The surface this binder covers is a strongly acidic helical face of large ribosomal subunit protein uL29, from the Bacteroidota/Chlorobiota group, together with neighbouring helix and loop residues. The binder is an antibody Fv. Every structure here is modelled, and every verdict on binding rests on a computed assessment of the interface, with nothing measured.

Target: MRVRDRSPKPFRLMDADQIRDLSIAEIETRIDEEEEELEELQFQHAIRGRLENPMLLRTKRRLIARLKTIRNEKQAVEEEPA

Starting design: VH: DVQLQESGPSLVKPSQTLSLTCSVTGDSITSGLWSWIRKFPGNRLEYMGYVGKRGSTYYNPSLKSRISITRDTSKNQYYLDLNSVTTEDTATYYCANYRGLYWGQGTLVTVSA VL: DIVLTQSPATLSVTPGNSVSLSCRASQSIEVYLHWYQQKSHESPRLLIKFAQMLESGIPSRFSGSGSGTDFTLSINSVETEDFGMYFCQQRQTSNTTFGGGTKLEIK

Predicted complex (target, then binder):
């Protein structure tokens, strides 16, 4: 099995371990920020017909999905009494 | 078009709470994230925090014990409360949207006995 | 905290000449860097977002470049209305920070 590269990625992409170090409140804040920036990029894409860095949209969508998944996982664990 | 306007006192005594209002026109404050930023003498900018969708907040860790940002969606306003101020809190305070596209004109708040 | 170091602190230029302003981050912020202009008695104005995307209504003589830790704002053929303060801002983390600014002044 190949060891995964932990070097900084060219786009804003946190891995699952980094997200799990955040509190639920921090994750929710990050989701709001990323959704706000995604809306800005989607608007610019619609106006210009393209982005100068089209991978930004894809990267943000992936990050948002990962944040939400881990938030839901953490909420389920923290709500379990035992 | 979106416009922001800060309002509140220009003079606050040490140990009191600095309270400011940002009035937003041209957009609903429920549709985005809304920030407070301050500029100290000497042109240093500090991001203070925001209130956002569903009332979520972010606060700069250096201010976390003293700051509160709230909103009133019926008035389309959001607020800054900064507790226990000192003369080091003397600054021009701006409200702005998270993206930094729209800013108020700024209000100077002096903390002085 | 991610520290943004802007250089030079002051840059004197004759109108018509071109300049470059530097912003260096203490760790990688990828492309999550934004540039603002602030003239005397005005609020900050967003110029460049995501390192290189020109904001609507900003003259094309402004451009941004860089990624990771080293970023540049370039102004081709500086005009008299361009004098003022320039700030960079990172939004890689929720603890967003600003650089110390560069003052662009007439030579």
């Amino acid at each position: 099995m190949r060891v995964r590269d932990r070097s900084p990625k060219p786009f804003r992409l946190m891995d699952a371990d980094q997200i799990r170090d955040l509190s639920i409140a921090e994750i929710e804040t990050r989701i709001d920020e990323e959704e706000e920036e995604l809306e800005e990029l989607q608007f610019q894409h619609a106006i210009r017909g393209r982005l100068e860095n089209p991978m930004l949209l894809r990267t943000k969508r992936r990050l948002i999905a990962r944040l939400k998944t881990i938030r839901n996982e953490k909420q389920a664990v923290e709500e379990e009494p035992a | 078009d979106v416009q922001l306007q800060e309002s509140g006192p220009s003079l606050v005594k040490p140990s009191q709470t600095l309270s400011l209002t940002c009035s937003v026109t041209g957009d609903s404050i429920t549709s985005g994230l809304w920030s407070w930023i301050r500029k100290f003498p000497g042109n240093r900018l500090e991001y203070m925090g925001y209130v956002g969708k569903r009332g979520s907040t972010y606060y700069n860790p250096s201010l976390k014990s003293r700051i509160s940002i709230t909103r009133d969606t019926s008035k389309n306003q959001y607020y800054l409360d900064l507790n226990s101020v000192t003369t080091e809190d003397t600054a021009t305070y701006y409200c702005a949207n998270y993206r930094g596209l729209y800013w108020g004109q700024g209000t100077l708040v002096t903390v002085s006995a | 905290d991610i520290v943004l170091t802007q250089s030079p602190a002051t840059l004197s230029v004759t109108p018509g000449n071109s300049v470059s302003l530097s912003c260096r981050a203490s760790q990688s912020i990828e492309v999550y860097l934004h540039w603002y202009q602030q003239k005397s008695h005005e609020s900050p104005r967003l110029l460049i977002k995501f390192a290189q995307m020109l904001e609507s209504g900003i003259p094309s003589r402004f451009s941004g470049s860089g990624s990771g830790t080293d970023f540049t704002l370039s102004i081709n053929s500086v005009e008299t209305e361009d004098f003022g303060m320039y700030f960079c801002q990172q939004r890689q983390t929720s603890n967003t920070t600003f650089g110390g600014g560069t003052k662009l002044e007439i030579k």

Numbering runs sequentially along each chain and follows no antibody scheme. Binder residues are marked heavy or light; all others are the target's.

The first mutant is light p.Phe50Tyr, in CDR-L2, where phenylalanine rests against Glu37, Glu40 and Leu41. It is predicted to bind more avidly than the starting design, and becomes the working design. The ring stays against Glu40 and Leu41 and adds a hydrogen bond to Glu37. A hydroxyl probably suits these carboxylates, while the ring still covers the leucine.

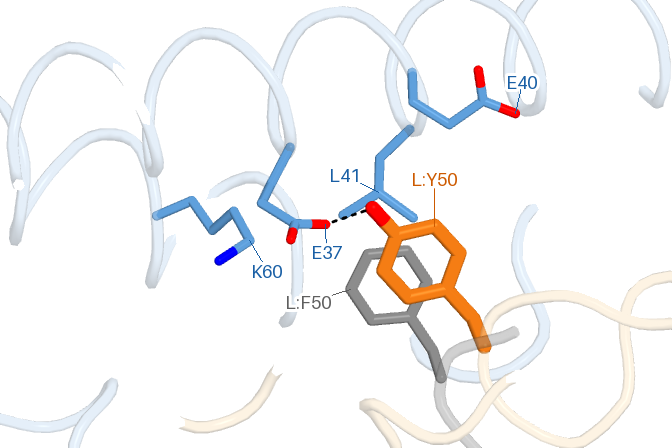
Light p.Phe50Tyr, old side chain gray and new orange, with target Glu37, Glu40, Leu41 and Lys60 in blue. Only one of the repeated predictions is pictured each time, with dashes for its possible hydrogen bonds; the discussion ignores those that don't recur across predictions.

Heavy p.Tyr98Ala changes a CDR-H3 residue that lies across Glu33, Glu36 and Glu37 and hydrogen-bonds to Glu37. Introducing it lowers predicted affinity, so tyrosine stays. Alanine makes no lasting contact and the binder shifts, suggesting that a large side chain here seats it on the helix.

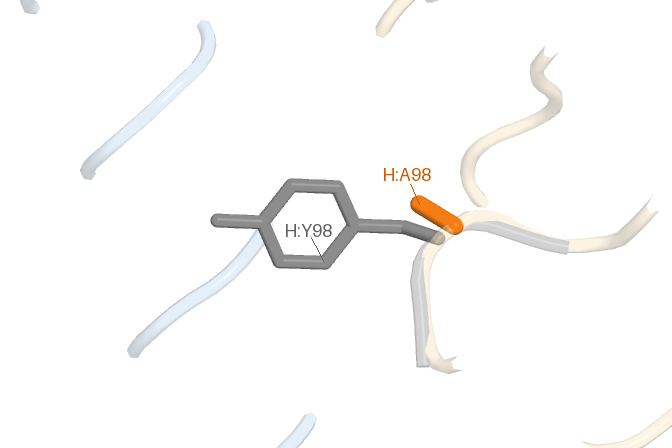
Heavy p.Tyr98Ala, with the old binder laid onto the new pose and no target residue near enough to draw.

Light p.Tyr50Phe, p.Thr93Val and p.Ser94Phe come together. Light Tyr50 hydrogen-bonds to Glu37; in CDR-L3, light Thr93 touches Phe11 and light Ser94 hydrogen-bonds to Glu33. With these mutations, the modelled binder appears to bind less tightly, and they are dropped. Both hydrogen bonds disappear, valine only grazes Glu33, and light Phe94 meets Glu26, Thr29 and Arg30. Losing hydroxyls beside the acids may explain the result, though no mutation is isolated here.

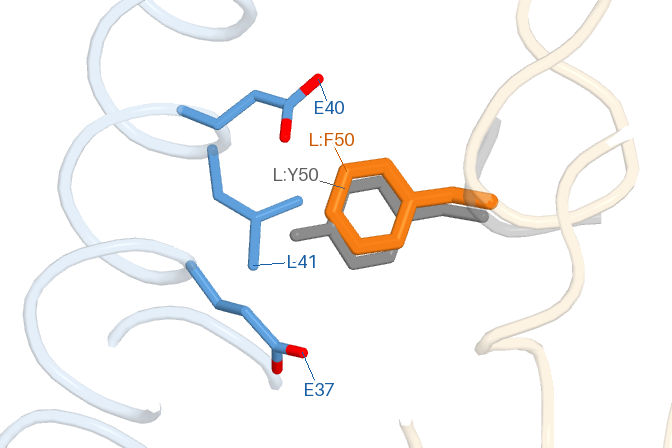
Light p.Tyr50Phe with target Glu37, Glu40 and Leu41.

Light p.Arg91Asp replaces a CDR-L3 arginine that forms a salt bridge with Glu37 and a backbone hydrogen bond to Arg12. The mutant is predicted to underperform the working design by a wide margin and is discarded. No reliable pose emerges, so its contacts are unknown. Repulsion between aspartate and the acidic face is a likely cause.

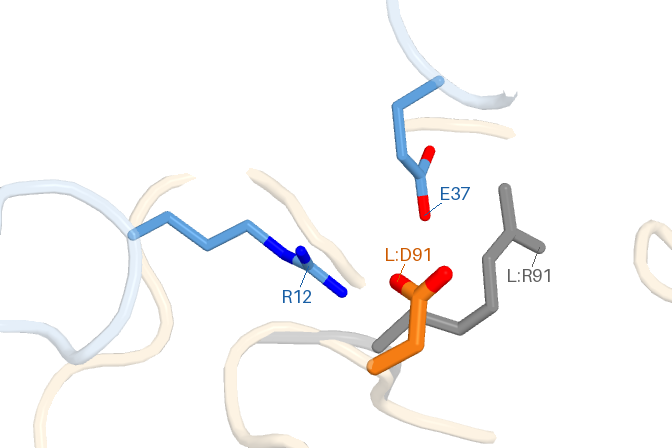
Light p.Arg91Asp laid onto the earlier pose, with target Arg12 and Glu37.

Next is heavy p.Leu33Tyr, in CDR-H1, where leucine sits against Asp32 and Glu36. Predicted binding is diminished, and leucine stays. The binder adopts a different pose, with tyrosine hydrogen-bonding to Glu28 and touching Thr29 and Asp32. The larger ring may not fit the original seat.

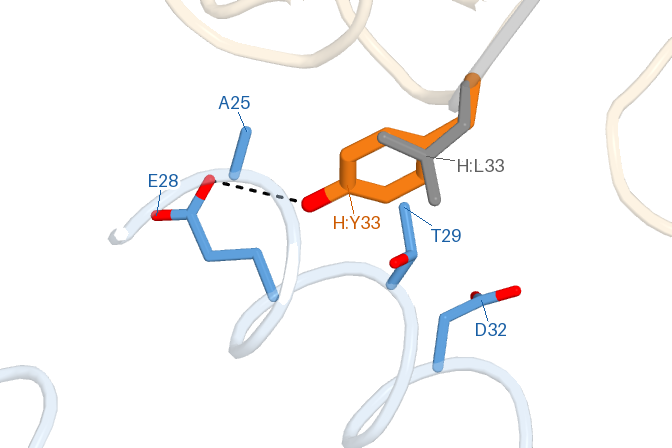
Heavy p.Leu33Tyr with target Glu28, Thr29 and Asp32, the old binder laid onto the new pose.

Heavy p.Ser56Gly, in CDR-H2, accompanies light p.Val31Thr and p.Tyr32Phe, in CDR-L1. The serine hydrogen-bonds to Asp32, the valine brushes Leu56, and the tyrosine touches Arg12 and hydrogen-bonds to Lys60. Carrying all three mutations, the binder is expected to bind much like the working design, which is retained. Glycine and threonine make only faint contact, while phenylalanine lies against Leu41, Leu56 and Lys60. Nonpolar contact may offset the lost hydrogen bonds.

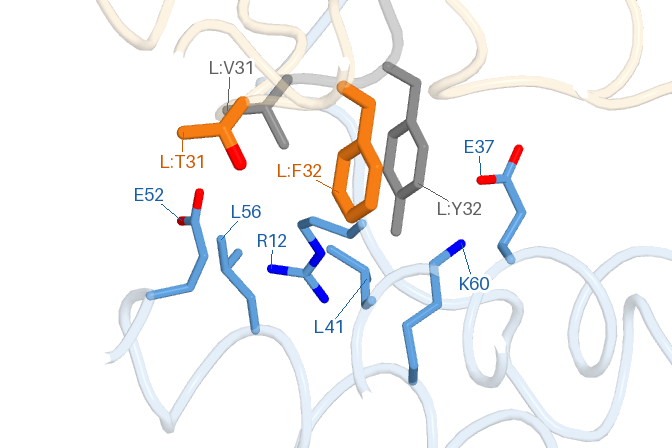
Light p.Tyr32Phe and p.Val31Thr with target Arg12, Leu41, Glu52, Leu56 and Lys60.

Heavy p.Leu33Pro, p.Tyr98His and p.Arg99Asn alter residues that together cover the helix from Asp32 to Glu40, the arginine pairing with Glu36, Glu39 and Glu40. This mutant is predicted to bind less avidly and is set aside. The pose shifts: histidine touches Thr29 and hydrogen-bonds to Glu33, while proline and asparagine scarcely reach the target. Lost bulk and lost charge could both contribute.

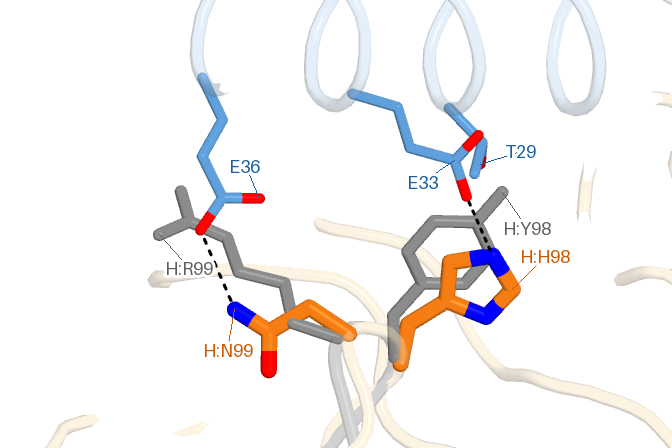
Heavy p.Tyr98His and p.Arg99Asn with target Thr29, Glu33 and Glu36, the old binder laid onto the new pose.

Heavy p.Arg54Lys and p.Tyr98Trp are joined by light p.Met53Phe. The CDR-H2 arginine pairs with Asp32, the tyrosine spans Glu33, Glu36 and Glu37, and the CDR-L2 methionine touches Leu41 and Gln44. Introducing them raises predicted affinity, and all three enter the working design. Tryptophan covers the same glutamates without the hydrogen bond, and phenylalanine reaches Gln44, Arg48 and Leu51. Lysine gives up the salt bridge and sits near the like-charged Arg71. Broader aromatic contact plausibly outweighs that cost, but the credit cannot be divided.

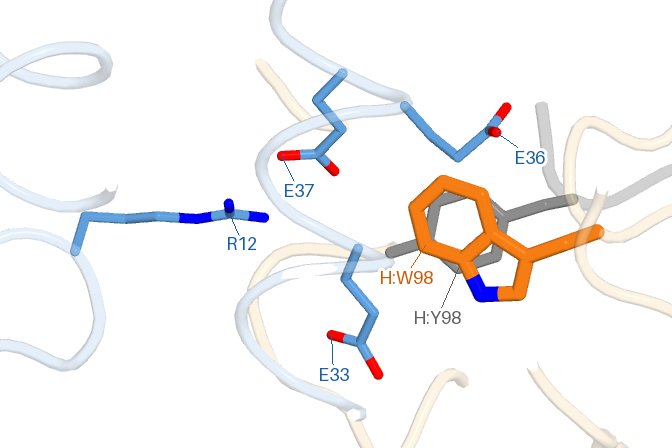
Heavy p.Tyr98Trp with target Arg12, Glu33, Glu36 and Glu37.

Light p.Gln92Tyr changes a CDR-L3 residue with a backbone hydrogen bond to Arg12. With it, the modelled binder appears to bind about as tightly, and glutamine stays. Tyrosine keeps that bond and also leans on Arg12. A backbone bond needs no particular side chain, which may explain the tolerance.

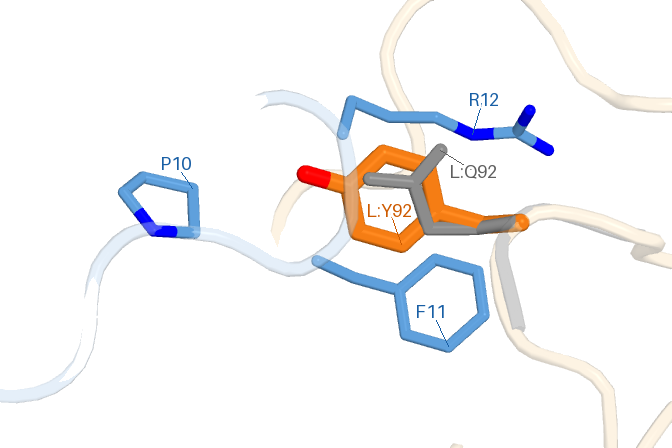
Light p.Gln92Tyr with target Pro10, Phe11 and Arg12.

Heavy p.Gly32Ala and p.Leu33Ile come with light p.Lys49Thr. The glycine skims Glu36, the leucine touches Asp32, Glu33 and Glu36, and the framework lysine pairs with Glu40. The mutant is computed to perform like the working design and is not adopted. Alanine and isoleucine reproduce the old contacts, while threonine loses the salt bridge. That bridge may be dispensable, or offset by added contact from heavy Lys53 and heavy Arg99.

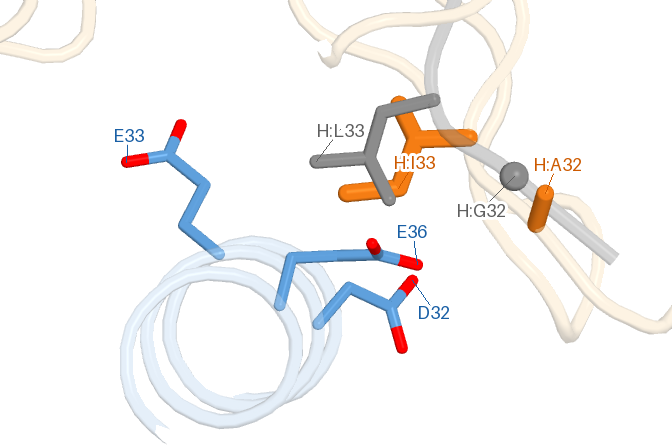
Heavy p.Leu33Ile and p.Gly32Ala with target Asp32, Glu33 and Glu36.

Here heavy p.Tyr50Arg, p.Tyr58His and p.Trp98Arg are examined. In CDR-H2, heavy Tyr50 hydrogen-bonds to Glu33 and the Thr29 backbone, and heavy Tyr58 grazes Thr29; the tryptophan covers Glu33, Glu36 and Glu37. Predicted binding is diminished, and none is kept. Heavy Arg50 pairs with Glu33 and heavy Arg98 with Glu36 and Glu37, while histidine stays marginal and heavy Lys53 loses its bridge to Glu36. Burying charges costs hydration, so the new bridges may not repay the loss of the rings.

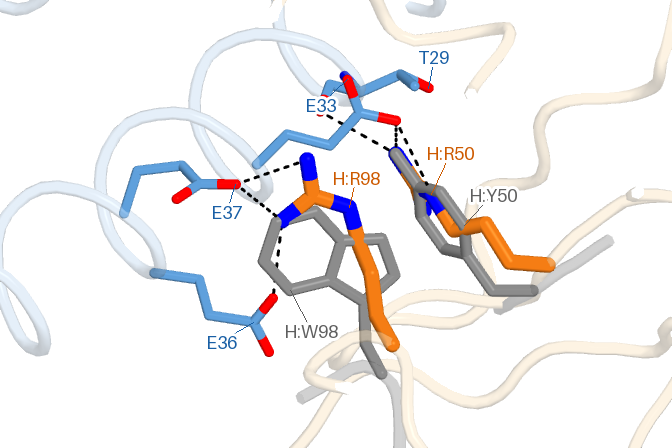
Heavy p.Trp98Arg and p.Tyr50Arg with target Thr29, Glu33, Glu36 and Glu37.

Light p.Tyr32Trp, p.Tyr50His and p.Phe53Asn replace three rings. The first contacts Arg12, Glu37 and Lys60; the second Glu37, Glu40 and Leu41; the third Gln44, Arg48 and Leu51. Carrying these mutations, the binder is predicted to bind worse than the working design, which stands. Tryptophan gains Leu41 and Leu56 but loses Arg12 and the hydrogen bond to Lys60. Histidine hydrogen-bonds to Glu37, and asparagine to Gln44. Withdrawal from Arg48 and Leu51 is one possible cause.

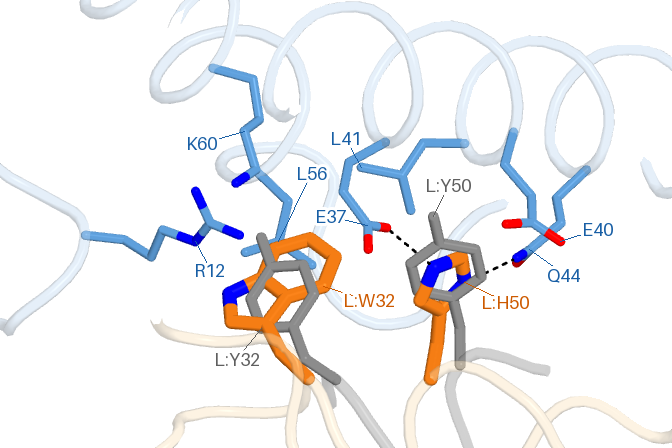
Light p.Tyr32Trp and p.Tyr50His with target Arg12, Glu37, Glu40, Leu41, Leu56 and Lys60.

Heavy p.Leu33Ile returns with light p.Gln52Phe and p.Phe53Met. The leucine rests on Asp32, Glu33 and Glu36, the CDR-L2 glutamine brushes Glu52, and the phenylalanine spans Gln44, Arg48 and Leu51. The mutant is expected to bind less avidly and is dropped. In a different pose, isoleucine meets Glu28, Thr29 and Asp32, methionine meets Glu40 and Leu41, and light Phe52 hardly reaches Gln44. Isoleucine's earlier tolerance points tentatively to the light mutations.

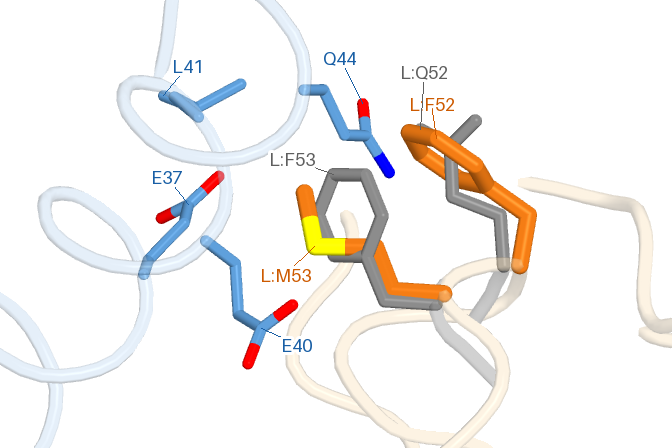
Light p.Phe53Met and p.Gln52Phe with target Glu40, Leu41 and Gln44, the old binder laid onto the new pose.

Light p.Tyr50Lys replaces the ring lying on Glu37, Glu40 and Leu41. The mutant is predicted to fall far below the working design, and tyrosine stays. The binder docks differently, with lysine bridging Glu33, Glu34 and Glu37 but approaching the positive Lys60. Charge pairing apparently cannot substitute for a ring against Leu41.

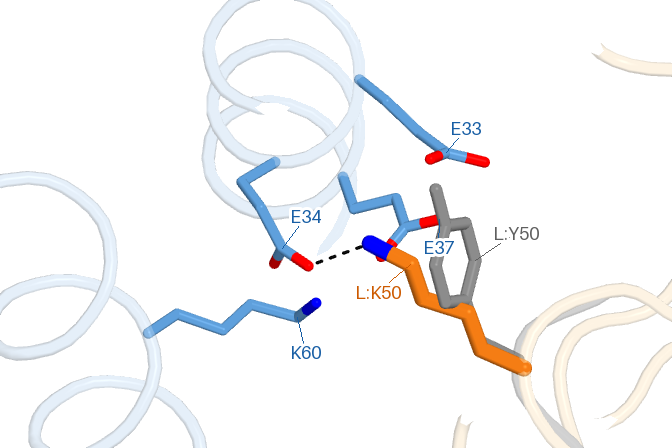
Light p.Tyr50Lys with target Glu33, Glu34, Glu37 and Lys60, the old binder laid onto the new pose.

Heavy p.Ser56Trp is combined with light p.Gln52Ile and p.Gln92Tyr. The serine now only skims Ala25, Glu28 and Thr29, light Gln52 brushes Glu52, and light Gln92 has its backbone bond to Arg12. Introducing them raises predicted affinity, and all three join the working design. Tryptophan settles on Ile24, Ala25 and Glu28, isoleucine on Glu52, and tyrosine on Phe11 and Arg12. Filling loose edges of the interface probably helps. Since light p.Gln92Tyr alone is about neutral, the gain likely involves one or both of the others.

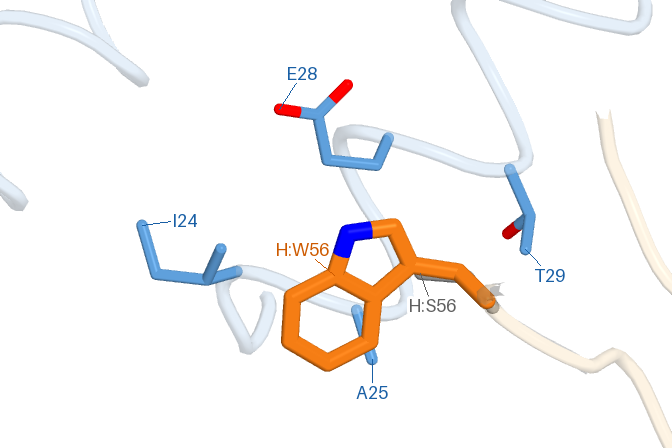
Heavy p.Ser56Trp with target Ile24, Ala25, Glu28 and Thr29.

Heavy p.Lys53Ile changes a CDR-H2 residue that pairs with Glu36 and holds Asp32 through close contact and a backbone hydrogen bond. With it, the modelled binder appears to bind about as tightly, and lysine stays. Isoleucine preserves both interactions with Asp32, suggesting that the lost salt bridge adds little.

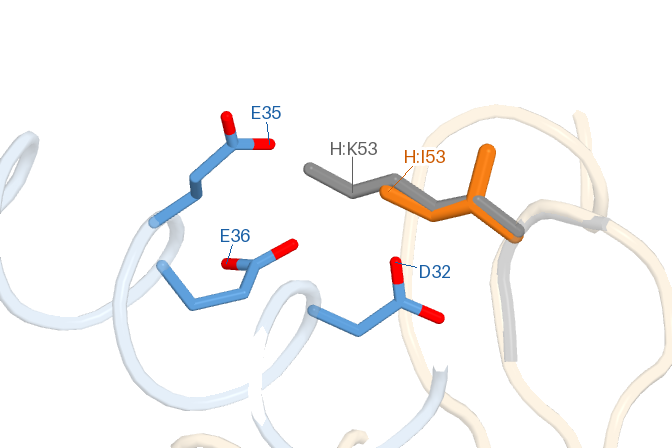
Heavy p.Lys53Ile with target Asp32, Glu35 and Glu36.

The best design overall carries heavy p.Arg54Lys, p.Ser56Trp and p.Tyr98Trp, with light p.Phe50Tyr, p.Gln52Ile, p.Met53Phe and p.Gln92Tyr. It is predicted to bind far better than the starting design, through a confidently modelled interface.

Final design: VH: DVQLQESGPSLVKPSQTLSLTCSVTGDSITSGLWSWIRKFPGNRLEYMGYVGKKGWTYYNPSLKSRISITRDTSKNQYYLDLNSVTTEDTATYYCANWRGLYWGQGTLVTVSA VL: DIVLTQSPATLSVTPGNSVSLSCRASQSIEVYLHWYQQKSHESPRLLIKYAIFLESGIPSRFSGSGSGTDFTLSINSVETEDFGMYFCQQRYTSNTTFGGGTKLEIK

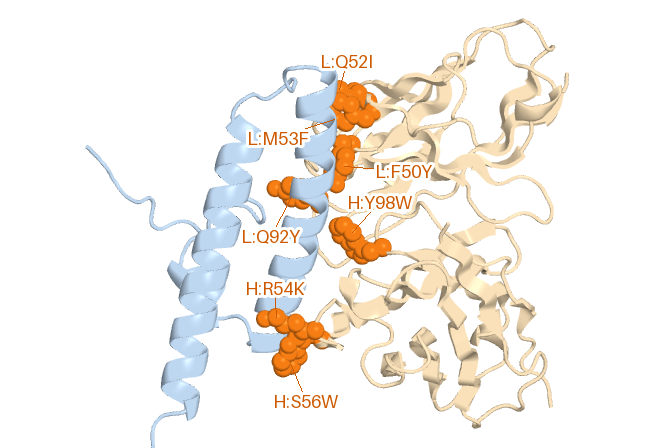
The final complex, target pale blue and binder pale orange, with side chains that differ from the start as orange spheres.

Acidic as this face is, the predictions favor large aromatic side chains at its centre: tryptophan or tyrosine at heavy 98, over Glu33, Glu36 and Glu37, and tyrosine at light 50, beside Glu40 and Leu41. They also favor a leucine-sized aliphatic residue at heavy 33 and keeping arginine at light 91. On the weaker evidence of combined mutations, they favor retaining heavy Tyr50, heavy Arg99 and light Ser94, and covering the edges with heavy Trp56, light Ile52 and light Phe53. They argue against an acid at light 91, a small residue at heavy 98, a bulky ring at heavy 33, and trading central rings for lysine or arginine, even where new salt bridges form.